# Designing a helical minibinder against a Planctomycetota carrier domain

## The starting interface

The starting design is a 76-residue minibinder that rests two of its helices against a carrier domain-containing protein from Planctomycetota.

Target sequence: MVRISYLIVKELCMAKTKAQITEVVAEVLAEIQASSGREPVAITGQTCPIGDLPDFDSLNGVEATVELADRLGVEIPGVNVFVNEKGTKALRVSEITDNICSGLPTQGS

Starting binder sequence: PNKHMTEREKELEIQALLLIFLRTMKAEDLDPEEAKKLIDGMKEYLRSSGYYTEEELEEFRKDFEAAFARYLRRRQ

In silico complex, binder last:
């Protein structure tokens, strides 16, 4: 039956979506840092943008959140995806990606 | 203090204003003069609350104008 291959294709599509979101997050962050005259820093899934990136603050997080929503063509709930819901903890890129991904409508509509 | 507004509450207010500002830029396609008037109006709103120093208000203006400049550059 095709159920096993259907599941494998679904898992690959989910992984690709997270990889695409991570790439867009990294691009937006790099563009804000470059346009702000800040030193480039390698951005990985372990990077905590608020804290690790030079001078990247919560307002840059709001700016980036709006830009991410625009580039991904989705609504991102909340004001700043770079912090937790209470705004007390800065998130890692992998966590930001997971949160954005969980809020996306299903692609197979 | 005569009204308690924590630094975190002030930060959240500024973040909400930036979100509104950027969404308004997108929705209404404001030119640079209209954008500056909106920033000035938001600054006067904050000043009237009494929670912000002039130094904080100037930082607000600089931050929002920088965000607007980046917004314009991305739309090229």
């Amino acid at each position: 039956m095709v159920r096993i291959s259907y599941l494998i294709v679904k898992e690959l599509c989910m992984a690709k979506t997270k990889a695409q979101i991570t790439e867009v997050v990294a691009e937006v962050l790099a563009e804000i840092q470059a346009s702000s005259g800040r030193e480039p820093v390698a951005i990985t899934g372990q990077t905590c943008p608020i804290g690790d990136l030079p001078d990247f603050d919560s307002l840059n997080g709001v700016e980036a959140t709006v830009e991410l929503a625009d580039r991904l063509g989705v609504e991102i709930p909340g004001v700043n995806v770079f912090v937790n819901e209470k705004g007390t903890k800065a998130l890692r890129v992998s966590e930001i990606t997971d949160n954005i991904c969980s809020g996306l409508p299903t692609q197979g509509s | 203090p005569n009204k308690h507004m924590t630094e975190r509450e002030k930060e959240l207010e500024i973040q909400a204003l930036l979100l509104i500002f950027l969404r308004t830029m997108k929705a209404e396609d404001l030119d640079p003069e209209e954008a500056k008037k909106l920033i000035d109006g938001m600054k006067e709103y904050l000043r009237s609350s009494g929670y912000y120093t002039e130094e904080e208000l100037e930082e607000f203006r600089k931050d929002f104008e920088a965000a607007f400049a980046r917004y314009l550059r991305r739309r090229q």

Helix 1 of the binder supplies most of the nonpolar contact. Its Ile14, Gln15, Leu18, Leu19 and Leu22 cover a patch built from target Leu59, Val62, Val66 and Val79, with Arg8 and Lys26 making polar contacts at either end. Helix 3 brings Arg70 and Arg74 to an acidic stretch around target Glu63 and Glu67.

Every structure here, and every verdict on whether binding rises, falls or holds, comes from computation rather than measurement. Each design is made from the best one so far, called the parent. Residues belong to the binder unless they are identified as the target's.

## The edges and the center of the two-helix face

The first design changes Arg8 to Gln in helix 1 and Arg75 to Lys in helix 3. Computed binding is essentially unchanged. Gln8 keeps the hydrogen bond that arginine makes to the backbone of target Lys86, so that bond does not appear to need a charged donor. Position 75 has no lasting contact with either side chain, while Gln15 gains a hydrogen bond to target Asn80. The starting design remains the parent.

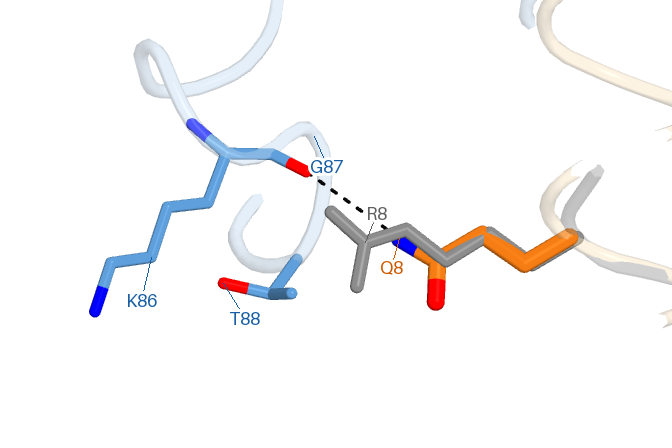
Arg8 to Gln beside target Lys86, Gly87 and Thr88, with the old side chain in gray, the new one in orange and target residues in blue. In every panel, a dashed line is a polar contact in that particular model; the text follows the consensus of the predictions, so the two can differ.

With Leu18 to Val and Arg74 to Lys, computed binding goes down sharply. In the parent, Leu18 lies against target Leu59 and Val62, and Arg74 forms salt bridges with target Glu63 and Glu67. The variant cannot be placed reliably on the target. Valine has less reach than leucine, and lysine lacks the broad guanidinium group that helps arginine span two carboxylates, so either substitution could be responsible.

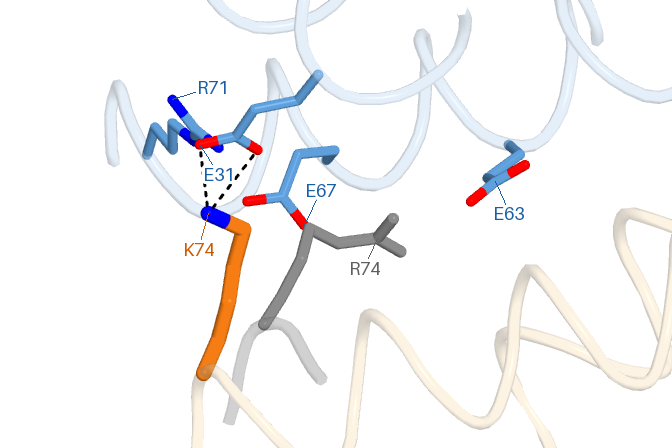
Arg74 to Lys among target Glu31, Glu63, Glu67 and Arg71.

Changing Ile14 to Ala and Arg70 to Ile is computed to be strongly unfavorable. The parent's Ile14 touches target Leu59, while Arg70 lies along target Ser35, donates a hydrogen bond to target Ser36 and pairs with target Glu63. No dependable binding geometry emerges for the variant. Alanine offers less nonpolar surface, and isoleucine can make neither of arginine's polar interactions, but their effects cannot be separated here.

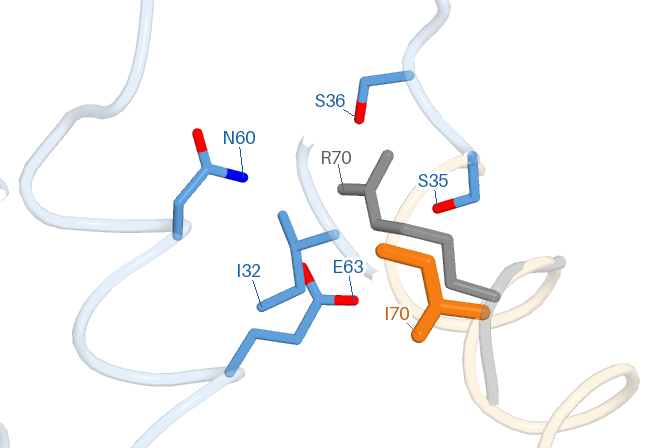
Arg70 to Ile, superimposed on the parent's pose, near target Ser35, Ser36 and Glu63.

## Helix 3 and the acidic stretch

The next design combines Arg70 to Asn with Arg75 to Tyr, and the predicted effect is strongly negative. Asn70 forms hydrogen bonds to target Ser35 and Glu63, but the salt bridge and the bond to target Ser36 are gone. Tyr75 now hydrogen bonds to target Glu67 and Asp70, and Ala67 meets target Glu63. These added neutral contacts apparently cannot replace a well-placed charge.

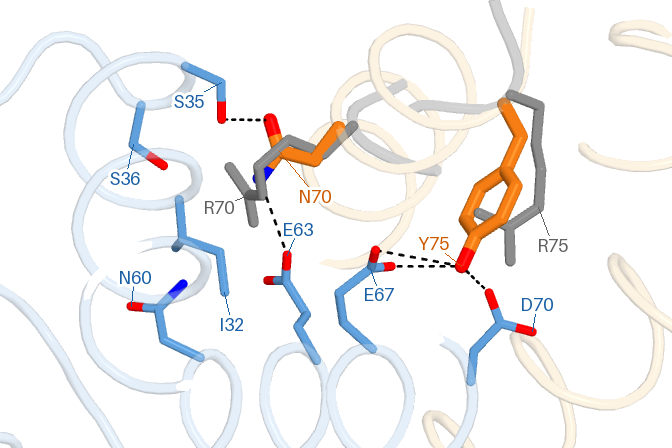
Arg70 to Asn and Arg75 to Tyr, with target Ser35, Ser36, Glu63, Glu67 and Asp70.

Substituting Arg70 to Tyr and Arg74 to Ser sends computed binding far down. Both arginines form salt bridges in the parent, and the variant has no trustworthy placement. A likely reason is that tyrosine and serine, although able to form hydrogen bonds, bring no positive charge to target Glu63 and Glu67.

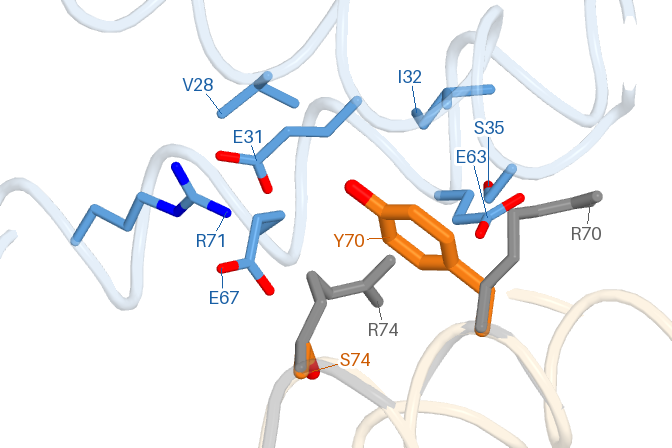
Arg70 to Tyr and Arg74 to Ser, overlaid on the parent's pose, near target Ser35, Glu63, Glu67 and Arg71.

Arg70 to Pro, made alone, has a large negative predicted effect. The modelled complex is too uncertain for its contacts to be read. Proline cannot reproduce arginine's bonds to target Ser36 and Glu63, and because it lacks a backbone amide hydrogen it may also distort helix 3.

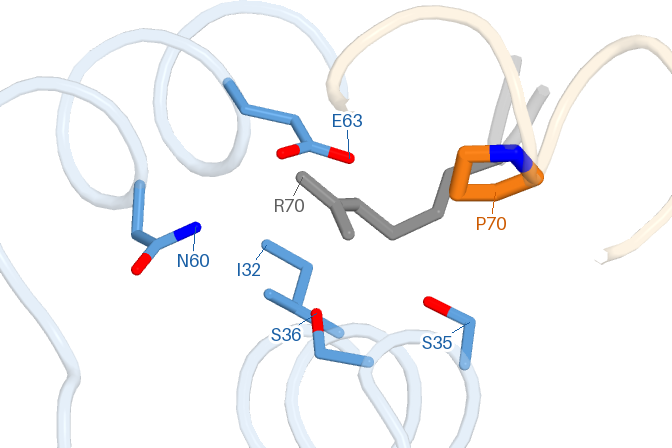
Arg70 to Pro opposite target Ser35, Ser36 and Glu63.

## Target Leu59 and its polar surroundings

Ile14 to Val, together with Arg75 to Asn, leaves computed binding about where it was. Valine is one carbon smaller but has the same branching near the backbone, and it still reaches target Leu59. Asn75, like the arginine it replaces, makes no persistent contact. Both substitutions seem tolerated, though neither is carried forward.

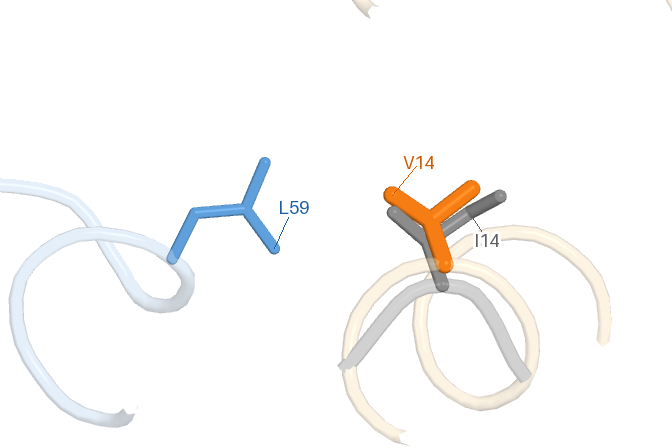
Ile14 to Val next to target Leu59.

A design with Lys26 to Arg and Arg70 to Asn is computed to be unfavorable. In helix 1, Arg26 preserves lysine's packing and salt bridge with target Asp70. Asn70 holds only a hydrogen bond to target Glu63 in place of arginine's network. Elsewhere, Ala67 gains contact with that glutamate, and Arg74 no longer sits close to the like charge of target Arg71. The earlier results make position 70 the likelier source of the loss, although this pair does not isolate it.

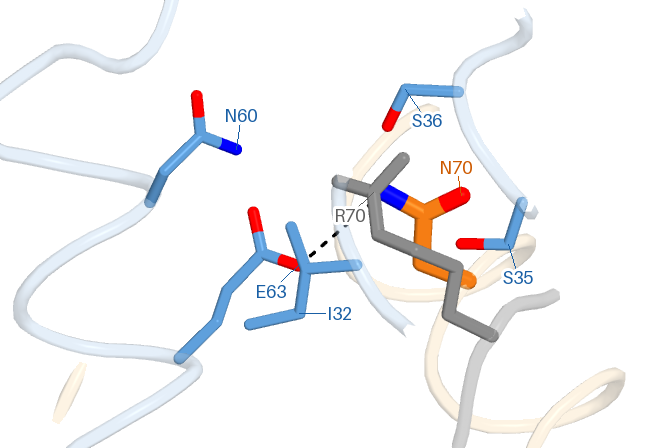
Arg70 to Asn near target Ser35, Ser36, Asn60 and Glu63.

When Leu22 to Met in helix 1 accompanies Asp63 to Tyr in helix 3, computed binding goes down steeply. Both positions keep their partners: Met22 lies against target Glu63 and Val66, and Tyr63 against target Leu59. Arg70, however, loses its hydrogen bond to target Ser36. The new side chains may shift how the helices sit, but the contacts do not fully explain so large a drop.

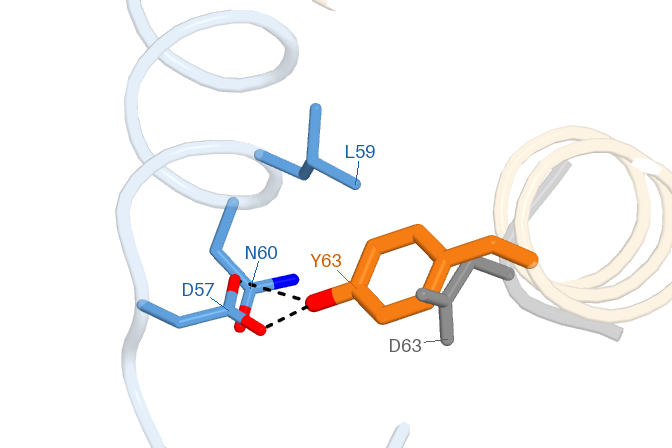
Binder Asp63 to Tyr beside target Asp57, Leu59 and Asn60.

For Arg8 to Leu with Gln15 to Arg, both in helix 1, the predicted effect is strongly negative. The parent's Arg8 bonds to the backbone of target Lys86, and its Gln15 fits against target Leu59 and Val62. The variant yields no credible docked arrangement. Leucine cannot make that side-chain hydrogen bond, and a long, charged arginine may fit poorly on the nonpolar patch.

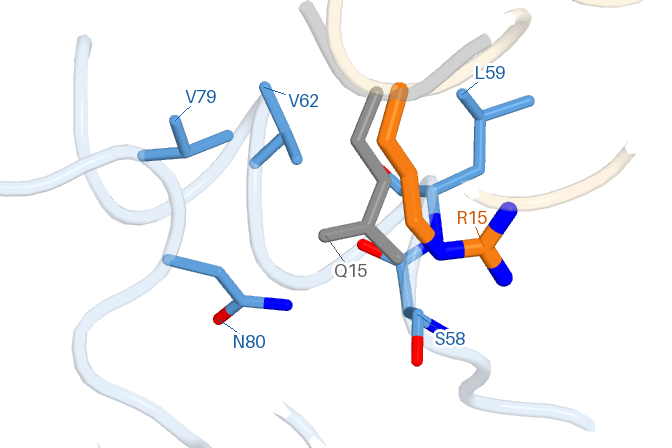
Gln15 to Arg among target Ser58, Leu59, Val62, Val79 and Asn80.

The single substitution Arg70 to Asp is computed to be highly unfavorable. Its new contacts cannot be assigned with confidence, but aspartate would put a short, negative side chain where arginine pairs with target Glu63, probably turning attraction into repulsion. Every replacement tried at this position removes both length and positive charge.

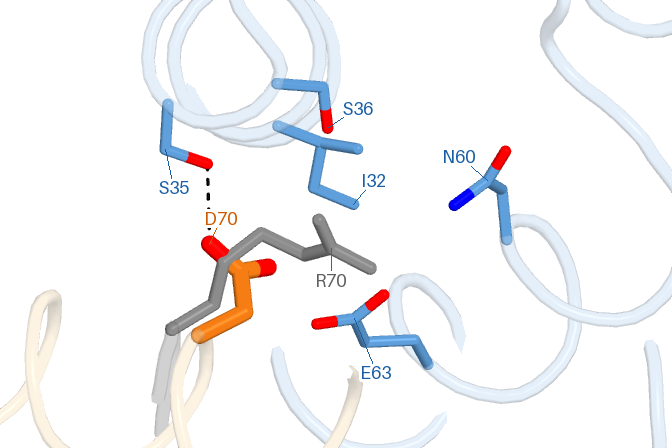
Arg70 to Asp facing target Ser35, Ser36 and Glu63.

With Phe60 to Tyr in helix 3, computed binding goes up. Phenylalanine has no consistent contact with the target, whereas Tyr60 rests on target Leu59. Leu22 also gains contact with target Val62, and Ala67 with target Glu63. The gain belongs to this substitution alone, and since the added hydroxyl shows no hydrogen bond to the target, it may act by adjusting how the helices settle. This design becomes the parent.

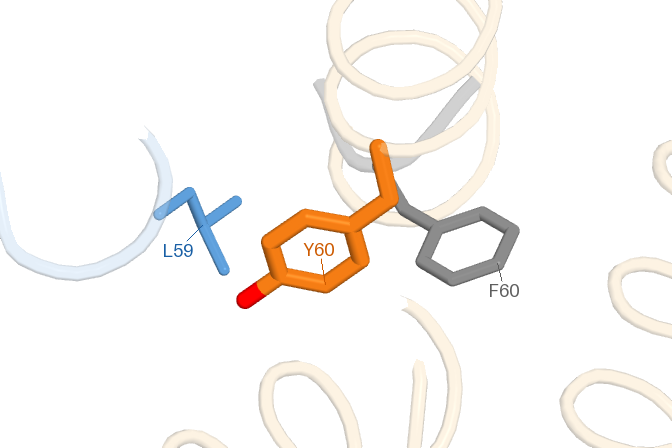
Phe60 to Tyr near target Leu59.

## Helix 1 along the nonpolar patch and its rim

The next design changes Arg8 to Asn and Lys26 to Arg, and the predicted effect is positive. In the Tyr60 parent, Arg8 bonds to the backbone of target Lys86 and Gly87, while Lys26 touches target Val66 and forms salt bridges with target Glu67 and Asp70. Asn8 lets go of the target loop, Arg26 keeps all of lysine's partners, and Gln15 gains packing with target Ser58 and a hydrogen bond to target Asn80. Arginine may bridge the two carboxylates better than lysine, and the loop bonds appear dispensable. Both substitutions pass into the new parent.

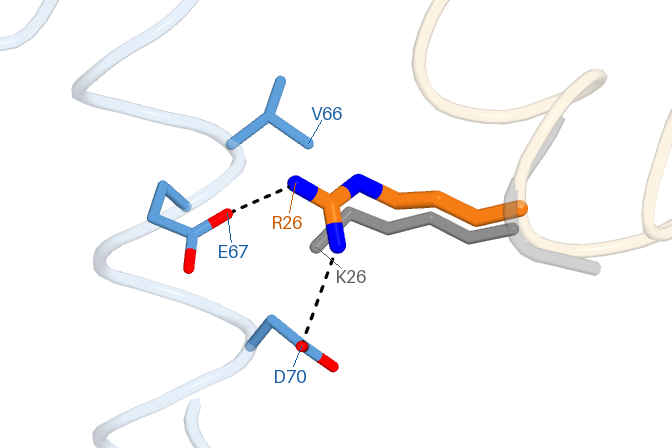
Lys26 to Arg with target Val66, Glu67 and Asp70.

Ile14 to Ala, this time on its own, is computed to be unfavorable. Alanine only grazes target Leu59, which isoleucine covers, and Arg74 loses its salt bridge to target Glu63. Glu11 picks up contacts with target Ser58, and Tyr60 regains a contact with target Leu59 that is absent in this parent, but these do not compensate. Given the earlier tolerance of valine, position 14 seems to need more nonpolar bulk than a methyl group.

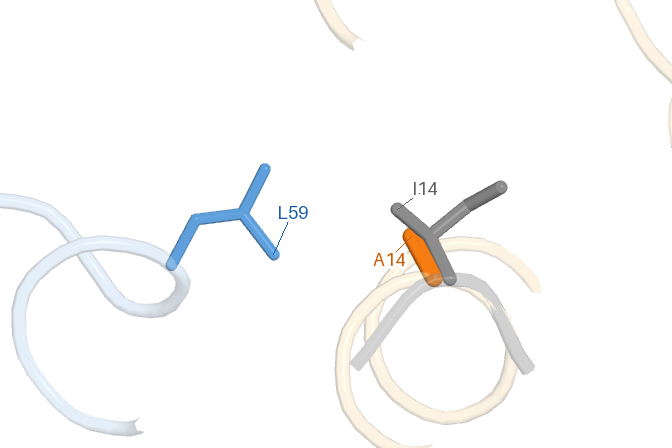
Ile14 to Ala next to target Leu59.

Pairing Leu19 to Met in helix 1 with Ala67 to Gln in helix 3 takes computed binding far down. Met19 keeps leucine's contacts with target Val62 and Val79 and adds target Thr65 and Val66. Gln67 still touches target Glu63 and adds a hydrogen bond to the backbone of target Leu59, while Asn8 bonds to the backbone of target Lys86. These gains do not explain the result. Possibly there is a cost to fixing two flexible side chains in place, or glutamine crowds a site suited to alanine.

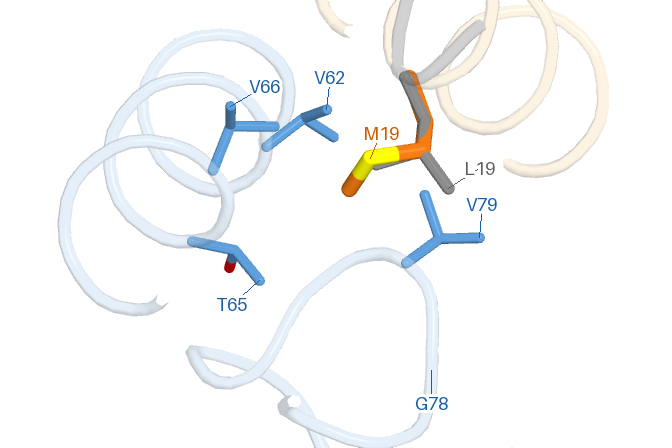
Leu19 to Met among target Val62, Thr65, Val66 and Val79.

Asn8 to Leu with Leu19 to Tyr is computed to be favorable. Tyr19 retains contact with target Val62 and Val79 and extends to target Val66. Leu8 only brushes target Lys86, Gly87 and Thr88, where asparagine has no stable contact. Arg23 now lies on target Val66 and forms a salt bridge with target Glu75, although Leu22 loses touch with target Val62. A rigid ring may cover the valines better than leucine or methionine does, but no design tests Tyr19 alone. This design becomes the parent, with both substitutions.

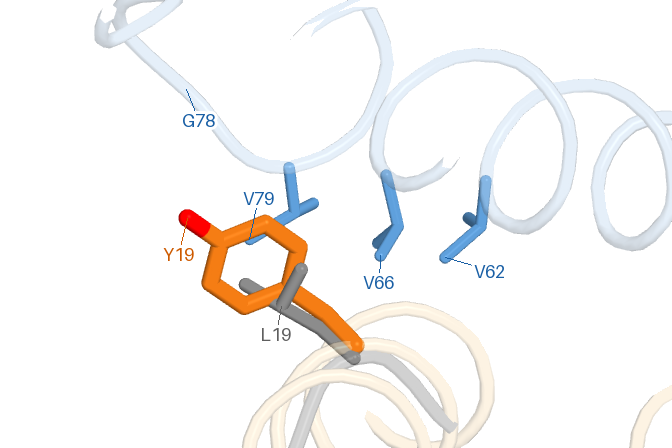
Leu19 to Tyr among target Val62, Val66, Gly78 and Val79.

With Leu12 to Gln and Arg26 to Lys, both in helix 1, the predicted effect is negative. Gln12 turns a glancing contact with the target loop into a hydrogen bond to the backbone of target Lys86. Lys26 packs and pairs with target Asp70 but lacks arginine's contacts with target Val66 and Glu67. That narrower set of partners plausibly explains the loss, though Gln12 may contribute. The parent is retained.

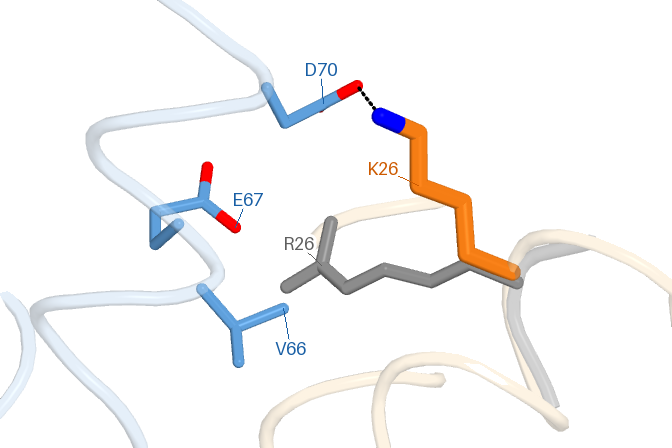
Arg26 to Lys beside target Val66, Glu67 and Asp70.

## The whole interface

The best design carries Arg8 to Leu, Leu19 to Tyr, Lys26 to Arg and Phe60 to Tyr. Its computed binding is far above that of the starting design, and its interface is predicted with confidence.

Final binder sequence: PNKHMTELEKELEIQALLYIFLRTMRAEDLDPEEAKKLIDGMKEYLRSSGYYTEEELEEYRKDFEAAFARYLRRRQ

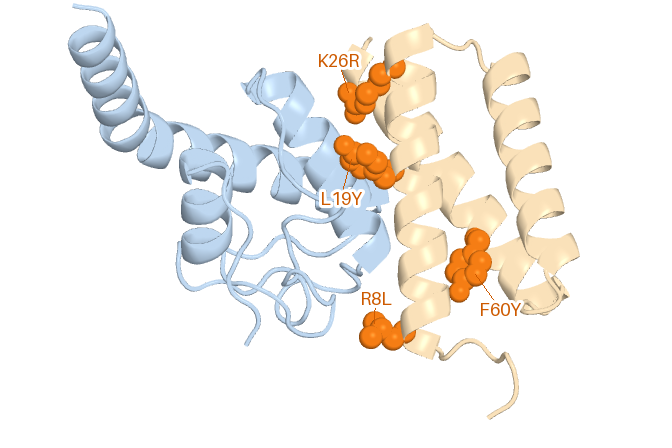
The final complex, with the target in pale blue, the binder in pale orange and the side chains that differ from the start as orange spheres.

The predictions favor a largely nonpolar face on helix 1 over target Leu59, Val62, Val66 and Val79. That means isoleucine or valine at position 14, leucine retained at 18 and 22, and tyrosine at 19, with a neutral Gln15 reaching target Ser58 and Asn80. On helix 3, tyrosine is preferred to phenylalanine at 60, although its own contact comes and goes and is absent from the final interface.

Along the target's acidic residues, the predictions favor arginine. The evidence is strongest for Arg70, which joins target Ser36 and Glu63. Support is less direct for Arg74 at target Glu63 and Glu67, Arg26 at target Glu67 and Asp70, and Arg23 at target Glu75. Positions 8 and 75 accept varied side chains.

The clearest things to avoid are replacing Arg70 and trimming position 14 to alanine. Arginine at 15, valine at 18, methionine at 19 or 22, and larger residues in place of Asp63 or Ala67 also call for caution, though each appears only in a paired substitution. Extra hydrogen bonds at the edge do not reliably raise predicted binding, which is highest when the nonpolar patch is covered and the neighboring carboxylates are paired with arginines.